# Fitting a helical minibinder to a Vibrio DUF4234 protein

A tryptophan on one of the target's helices is the landmark of this site, which also includes a cluster of aromatic rings, a patch of charged side chains and a hydrophobic helix carrying two adjacent glycines. The target is a DUF4234 domain-containing protein from Vibrio, possibly just one domain of it, and the binder had 69 residues.

Target sequence: MDKLSSDVSFYVVSPKKFTVMYIGTLGFYGFYWMYKNWSIYRAASGEKIWPIARAIFFIFFLHSLCSKVTQSESLSSQGDLPKSLEWDATKYVLLSILGQISDRLSENEIALPYSFFVSLVLFPFMCQILYKIQLVINESQNDMFGDTNKKLSWLNYVWLSLGGALWLMVIFGGYLTIVGEI

Starting binder: SPARARRAEREKYLGPLPLARYAQRIARGVRVVVKHLTGASEDEADEIEDITEIILTILGLAMIFLQPD

A model of the two together, with the target as the first chain:
Amino acid sequence: MDKLSSDVSFYVVSPKKFTVMYIGTLGFYGFYWMYKNWSIYRAASGEKIWPIARAIFFIFFLHSLCSKVTQSESLSSQGDLPKSLEWDATKYVLLSILGQISDRLSENEIALPYSFFVSLVLFPFMCQILYKIQLVINESQNDMFGDTNKKLSWLNYVWLSLGGALWLMVIFGGYLTIVGEI
Amino acid sequence: SPARARRAEREKYLGPLPLARYAQRIARGVRVVVKHLTGASEDEADEIEDITEIILTILGLAMIFLQPD
């Protein structure tokens, strides 16, 4: 054990705010989420970590993050909490890869209109996985509901406005793809 | 087109990055809508998609530094 569990911290956010930000920004909030988790973990643990690089290479560091979270939660709770998030991390990575394959098919106009929508169908399930991870993080930090970070800031509204505009483009583009194929 | 070639070269090095994947997905949607609304040629639509992908990748990185909360 490198450090006492009291020396380990993670990013606390209410699950509702997380869901709104993740879906509202078309998943881009996930990169900020990874950055903040590793940045806070680095500051608390003293480990030599480069949080920006871990955020950029998200899928290669999700298992590592989940391992650190589970270890911290086990030490602080010892209750009915999940013993591992490894399968959840694996599911998220596999869904990401499937979405990328589908996006590549859509770009090459293969299997339209279905290939355009596969990643959109997967998106709520990917959000649900990160939602579960955030619940474990919040419990490990003794703030299950994320009360210390539940309000949307002015900057959050700016990002959500941009995301909303992009959602309209994606949905309308999907409609046009359907009518062009049918 | 030149835009498709630039995107293909970029994909060789950045394709595994989740940020680039999200940008590509959205840029494809934007291309479809803009092409429909403006009557753009295939080459013009390719340019729009390429530029949109770059802008969205930069915005995704900017979110880390502009910290939403």
């Amino acid at each position: 054990m490198d450090k006492l569990s009291s020396d380990v911290s993670f990013y606390v956010v209410s699950p509702k705010k997380f869901t709104v930000m993740y879906i509202g920004t078309l998943g881009f909030y996930g990169f900020y989420w990874m950055y903040k988790n590793w940045s806070i973990y680095r500051a608390a643990s003293g480990e030599k970590i480069w949080p920006i690089a871990r955020a950029i290479f998200f899928i290669f560091f999700l298992h590592s993050l989940c391992s650190k979270v589970t270890q911290s939660e086990s030490l602080s709770s010892q209750g009915d909490l999940p013993k591992s998030l490894e399968w959840d991390a694996t599911k998220y990575v596999l869904l990401s890869i499937l979405g990328q394959i589908s996006d590549r098919l859509s770009e090459n106009e293969i299997a339209l209109p279905y290939s355009f929508f596969v990643s959109l169908v997967l998106f709520p399930f990917m959000c649900q996985i990160l939602y579960k991870i955030q619940l474990v993080i919040n419990e490990s930090q003794n703030d299950m509901f994320g009360d210390t970070n539940k309000k949307l800031s002015w900057l959050n509204y700016v990002w959500l406005s941009l995301g909303g505009a992009l959602w309209l483009m994606v949905i309308f583009g999907g409609y046009l793809t359907i009518v062009g194929e049918i | 087109s030149p835009a498709r070639a630039r995107r293909a070269e970029r994909e060789k090095y950045l394709g595994p990055l989740p940020l680039a994947r999200y940008a590509q997905r959205i840029a494809r949607g934007v291309r479809v809508v803009v092409k429909h609304l403006t009557g753009a040629s295939e080459d013009e639509a390719d340019e729009i998609e390429d530029i949109t992908e770059i802008i969205l990748t930069i915005l995704g990185l900017a979110m880390i530094f502009l910290q939403p909360d």

All structures and outcomes here were predicted computationally, and none was tested experimentally. Each variant was made from, and compared with, the best design up to that point, called the parent.

## The aromatic cluster and the edges of the site

The first variant, P16L with P18G, left the prediction essentially unchanged. At the start of binder helix 2, P18 had rested against target F31, F58 and I59. Glycine gave up that packing but made a backbone hydrogen bond with target I56, while L16 in the preceding loop reached target F60. These changes may have offset each other, and the parent stayed.

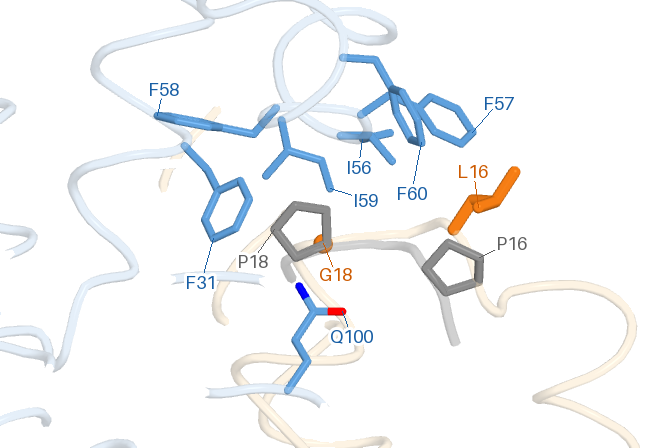
P18G and P16L near target F31, I56, I59 and F60, with old side chains gray, new ones orange and target residues blue. Only one of the repeated predictions is pictured each time, with dashes for its possible hydrogen bonds; only those that persist from model to model count as bonds in the text.

V34L in helix 2 with L61D in helix 3 brought a large predicted loss. Binder V34 had only grazed target M169, whereas L61 had leaned on target I56. The variant could not be placed reliably. A carboxylate beside a hydrophobic side chain is a plausible cause, although the bulkier L34 cannot be excluded.

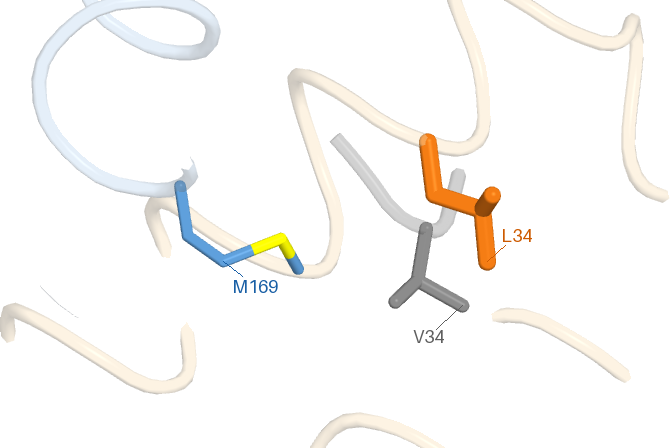
V34L beside target M169, with the variant laid onto the parent's pose.

Pairing R7E with P18K also produced a large predicted loss, with no dependable pose. R7 in binder helix 1 had formed a salt bridge with target E107, which glutamate would be expected to repel. Lysine also put a charge where P18 had met hydrophobic residues. Either mutation could have been responsible.

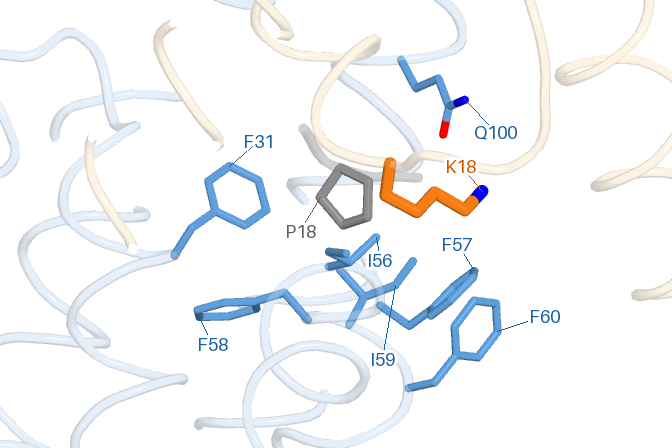
P18K among target F31, I56, F57, F58 and I59.

E11D, in helix 1, made no real difference to the prediction. Glutamate had lain against target R104, and the shorter aspartate formed a salt bridge with it, while binder Y22 lost its hydrogen bond to target Y92. The new ion pair brought no net benefit, and E11 remained.

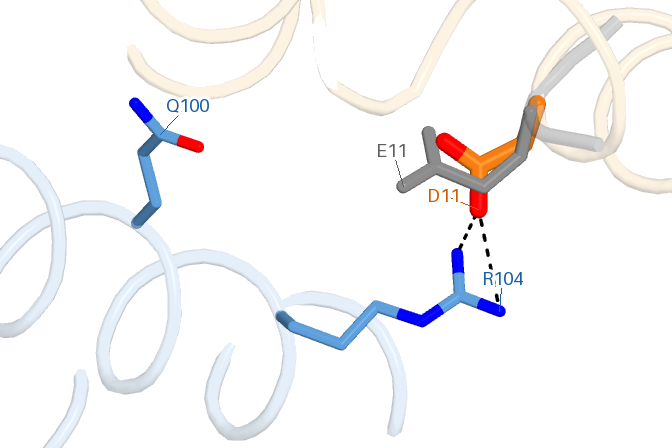
E11D next to target Q100 and R104.

A predicted loss followed I26Q with V30Y, both in helix 2. Binder I26 had nestled among target L26, F28 and L166, and V30 against target M169. With no trustworthy pose, the cause is uncertain: glutamine may have been too polar for that surface, or tyrosine too large.

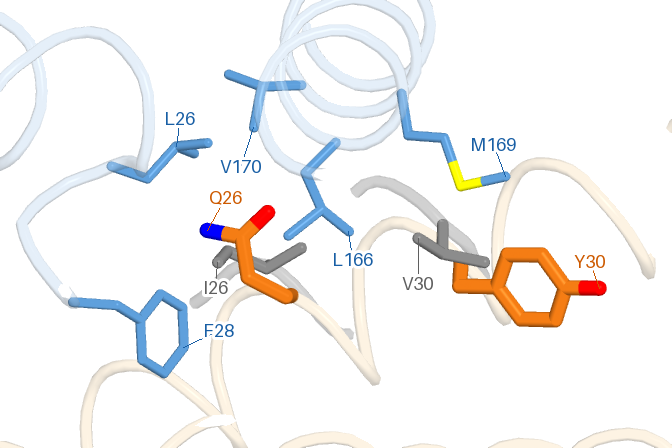
I26Q and V30Y facing target L26, F28, L166 and M169.

In the binder's tail, P68L came out level with the parent. Proline had only brushed the target, whereas leucine contacted target Y29, Y32, L155 and W159 and made backbone hydrogen bonds to Y32 and N156. Neighbouring binder residues M63, Q67 and D69 each gave up an interaction, so the tail may simply have rearranged. The mutation was not kept.

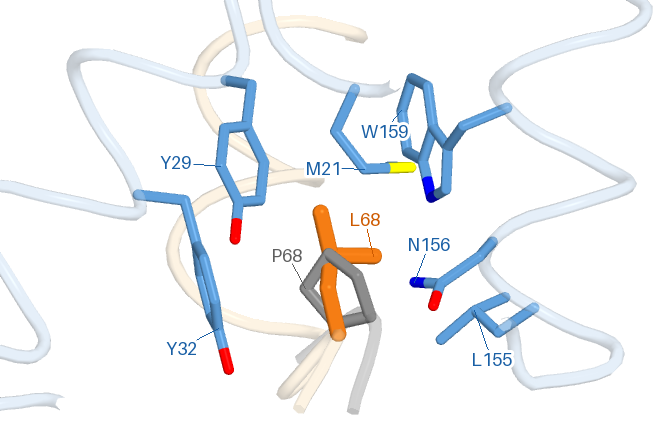
P68L surrounded by target Y29, Y32, L155, N156 and W159.

## Helix 2, the loop before it and the charged patch

R25K with L59V gave neither a predicted gain nor a loss. Like arginine, binder K25 formed a salt bridge with target D103 and a hydrogen bond to S119, and it also reached the backbone of target F116. In helix 3, valine still met the landmark tryptophan, target W159. Both swaps preserved the local chemistry, and the starting design remained the parent.

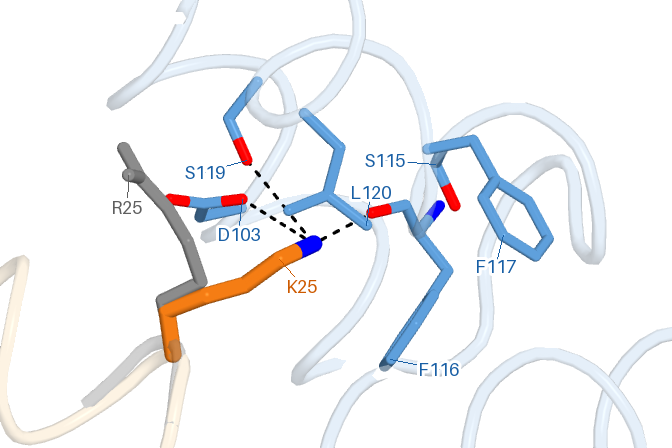
R25K near target D103, F116 and S119.

Y22Q with Q24R delivered a predicted gain and became the parent. Binder Y22 had sat against target L26, G27, F28 and F31, hydrogen bonding to target Y22 and Y92. The slimmer glutamine stayed against F28 and bonded to the backbone of L26. Binder Q24 had lacked a steady partner, but arginine bridged to target E107. A better polar fit, the added charge pair or both could explain the result.

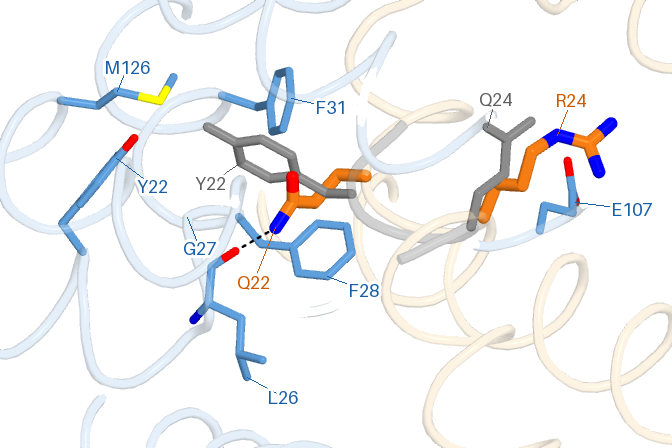
Y22Q and Q24R with target Y22, L26, F28, F31 and E107.

Combining Q22S with E49N led to a predicted loss. Serine retained glutamine's contacts with target L26 and F28, and asparagine in helix 3 removed a negative charge near target E107. However, binder E11 and E53 now lay near that same glutamate, P18 lost target F31 and F57, and R21 lost its hydrogen bond to target Q100. A wider shift of the binder may have outweighed two locally reasonable changes.

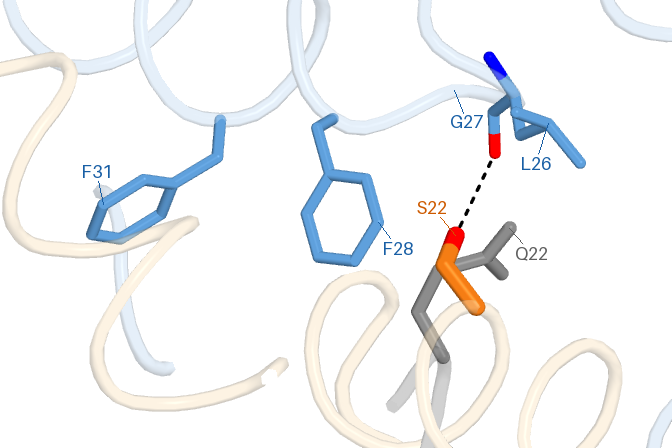
Q22S beside target L26, G27, F28 and F31.

L17A, in the loop before helix 2, yielded a predicted gain and was carried forward. Leucine had touched target I56 and F57, while alanine reached only F57, and binder R21 lost its hydrogen bond to target Q100. The contacts do not explain the gain, though a smaller side chain may have let the loop settle more easily.

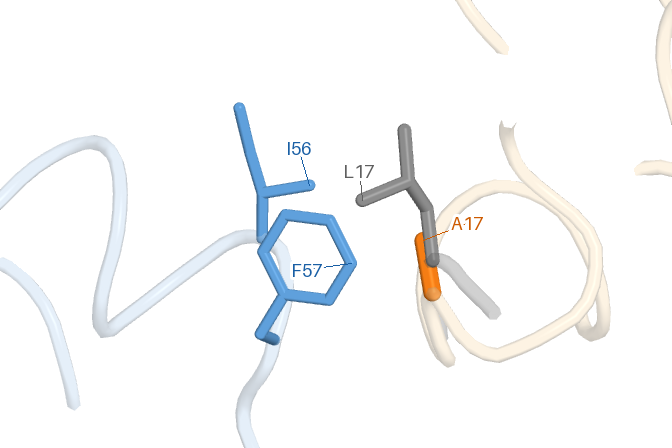
L17A against target I56 and F57.

## Helix 2 from the aromatic cluster to the glycine pair

R21M with G29Y resulted in a predicted gain, and both entered the parent. Binder R21 had by then only skimmed target Q100 and D103, and methionine found no steady contact. G29 had scarcely reached the target, but tyrosine lay against target F116, V170 and G174 and hydrogen bonded to the backbone of F116. Glycines leave room on a helix surface, so the ring plausibly filled a hollow, although G29Y was never tested alone.

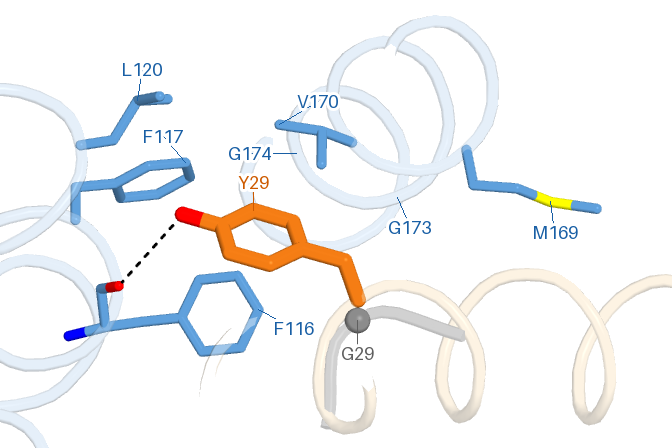
G29Y among target F116, V170, G173 and G174.

The prediction hardly moved with I26V. In this parent, binder I26 contacted target L26. Valine touched both L26 and L166, and binder A23 met target F28. A slightly smaller branched hydrophobe evidently served as well, but isoleucine stayed.

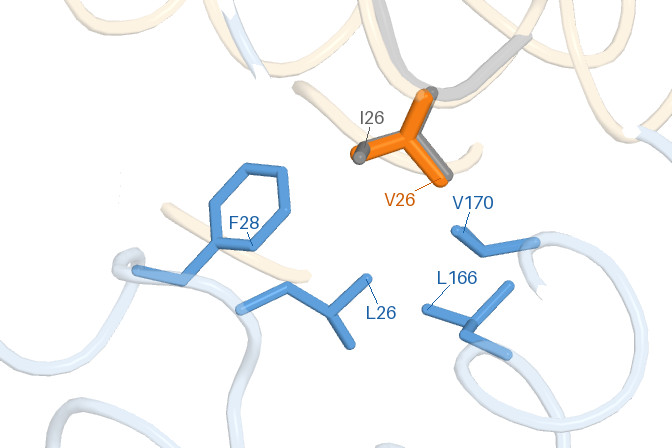
I26V near target L26, F28, L166 and V170.

V33T with P68D was likewise neutral and was not adopted. Threonine, similar in shape to valine, held on to target M169 and F172 and added hydrogen bonds to the backbones of M169 and G173. In the tail, aspartate stayed against target L155 and bonded to S153 and, through its backbone, N156. The new bonds may only have repaid the cost of taking polar groups out of water.

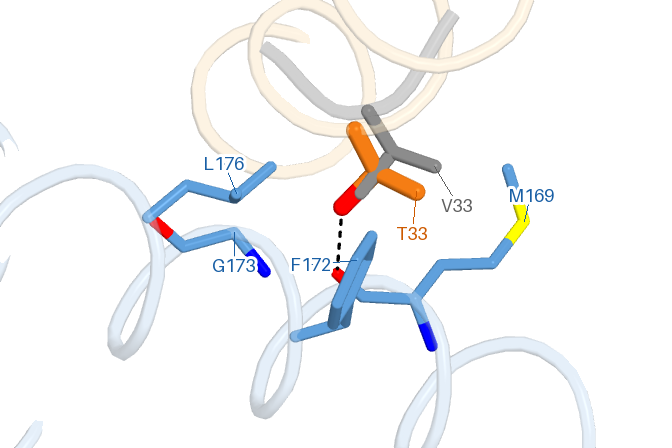
V33T alongside target M169, F172, G173 and L176.

Removing a hydroxyl with Y29F caused no appreciable predicted change. Phenylalanine lost the hydrogen bond to the backbone of target F116 but still covered F116, V170 and G174. This suggests that the ring mattered more than its hydroxyl. The parent kept tyrosine.

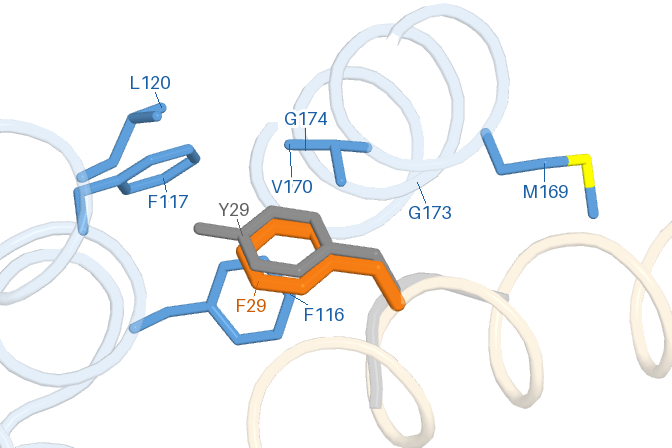
Y29F framed by target F116, V170 and G174.

L19S finished about even with the parent. Leucine, early in helix 2, had contacted target F28 and F31, and serine kept only F31. Binder I26 picked up F28, perhaps compensating for the smaller side chain. Leucine was retained.

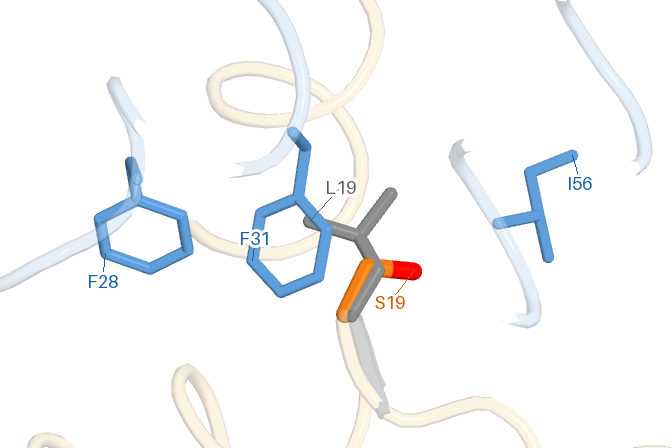
L19S next to target F28, F31 and I56.

The double swap R24K and R25K showed no clear predicted gain or loss. In this parent, binder R24 lay near the like-charged target R104, and lysine there had no steady partner. K25 preserved the salt bridge to target D103 but not the hydrogen bond to S119. Again, positive charge at position 25 appeared sufficient, and both arginines stayed.

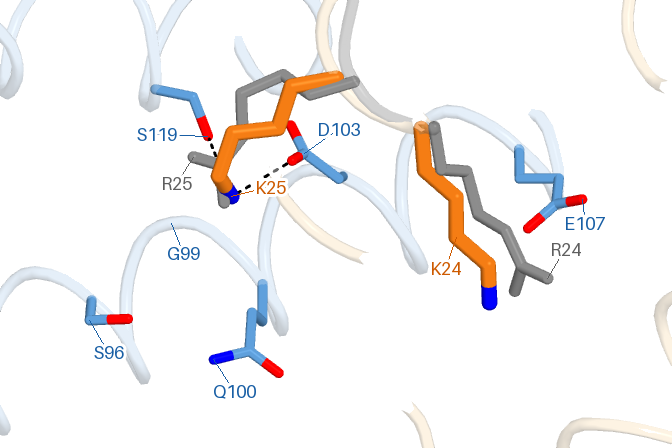
R24K and R25K with target Q100, D103, E107 and S119.

L19Y with Y29K gave a large predicted loss. Binder Y19 kept target F31 but exchanged F28 for I56. K29 lay among target F116, L120 and V170 and reached D103 and S119, while binder R25 lost its hold on S119. Lysine may have been costly in that hydrophobic hollow or competed with R25, but the larger residue at position 19 could also have contributed.

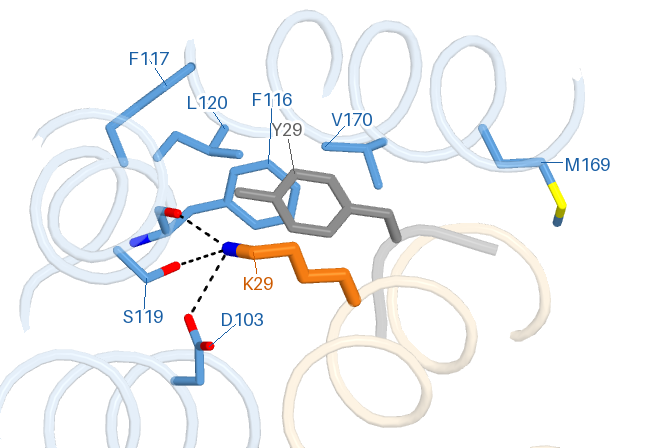
Y29K among target D103, F116, S119, L120 and V170.

M21R with H36V produced a predicted gain and became the parent. The restored arginine rested against target Q100. Binder H36 had contacted target F172 and L176, whereas valine met L176 and E181. Elsewhere, binder R24 regained its salt bridge with target E107, and binder Y29 lost its hydrogen bond to the F116 backbone. Valine may have suited the leucine neighbour better, and arginine the polar patch, but their effects were not separated.

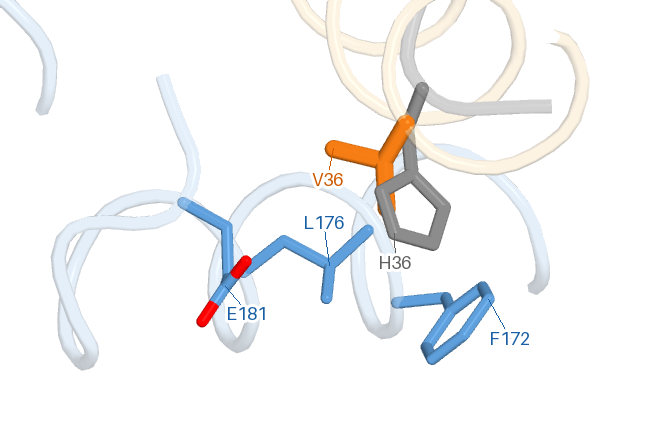
H36V beside target F172, L176 and E181.

## The whole interface

That last variant was the best overall, with a large predicted gain over the start and a confidently modelled interface. It carried L17A, Y22Q, Q24R, G29Y and H36V.

Final binder: SPARARRAEREKYLGPAPLARQARRIARYVRVVVKVLTGASEDEADEIEDITEIILTILGLAMIFLQPD

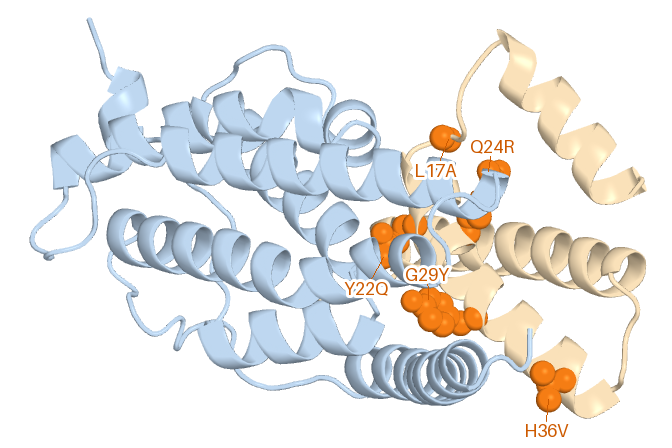
The final complex, with the target pale blue, the binder pale orange and side chains that differ from the start as orange spheres.

The predictions favor a binder whose helix 2 presents a long hydrophobic face. P18 and L19 met the aromatic cluster around target F28 and F31, and position 26 accepted isoleucine or valine. Valines at 30, 32, 33 and 36 followed the target helix from M169 to L176, with threonine tolerated at 33. Position 29 was best served by an aromatic ring, tyrosine or phenylalanine, between target F116 and the glycine pair. Alanine was preferred to leucine at 17, and glutamine at 22 was part of a favored pair.

Beside that face, the predictions favor positive charge: arginine or lysine at binder position 25 for target D103, supported in the final model by R28, with R7 and R24 pairing with target E107. Helix 3 supplied further hydrophobic contacts, with L59, A62 and M63 around target W159 and I64 and F65 against target I52.

The changes to avoid are charged residues at hydrophobic binder positions 18, 29 and 61, an acid at 7, and the pairs I26Q with V30Y and Q22S with E49N. Every predicted loss came from a double mutation, so the warnings about single positions are inferences. Extra hydrogen bonds in the tail or an extra salt bridge at the rim brought no predicted gain.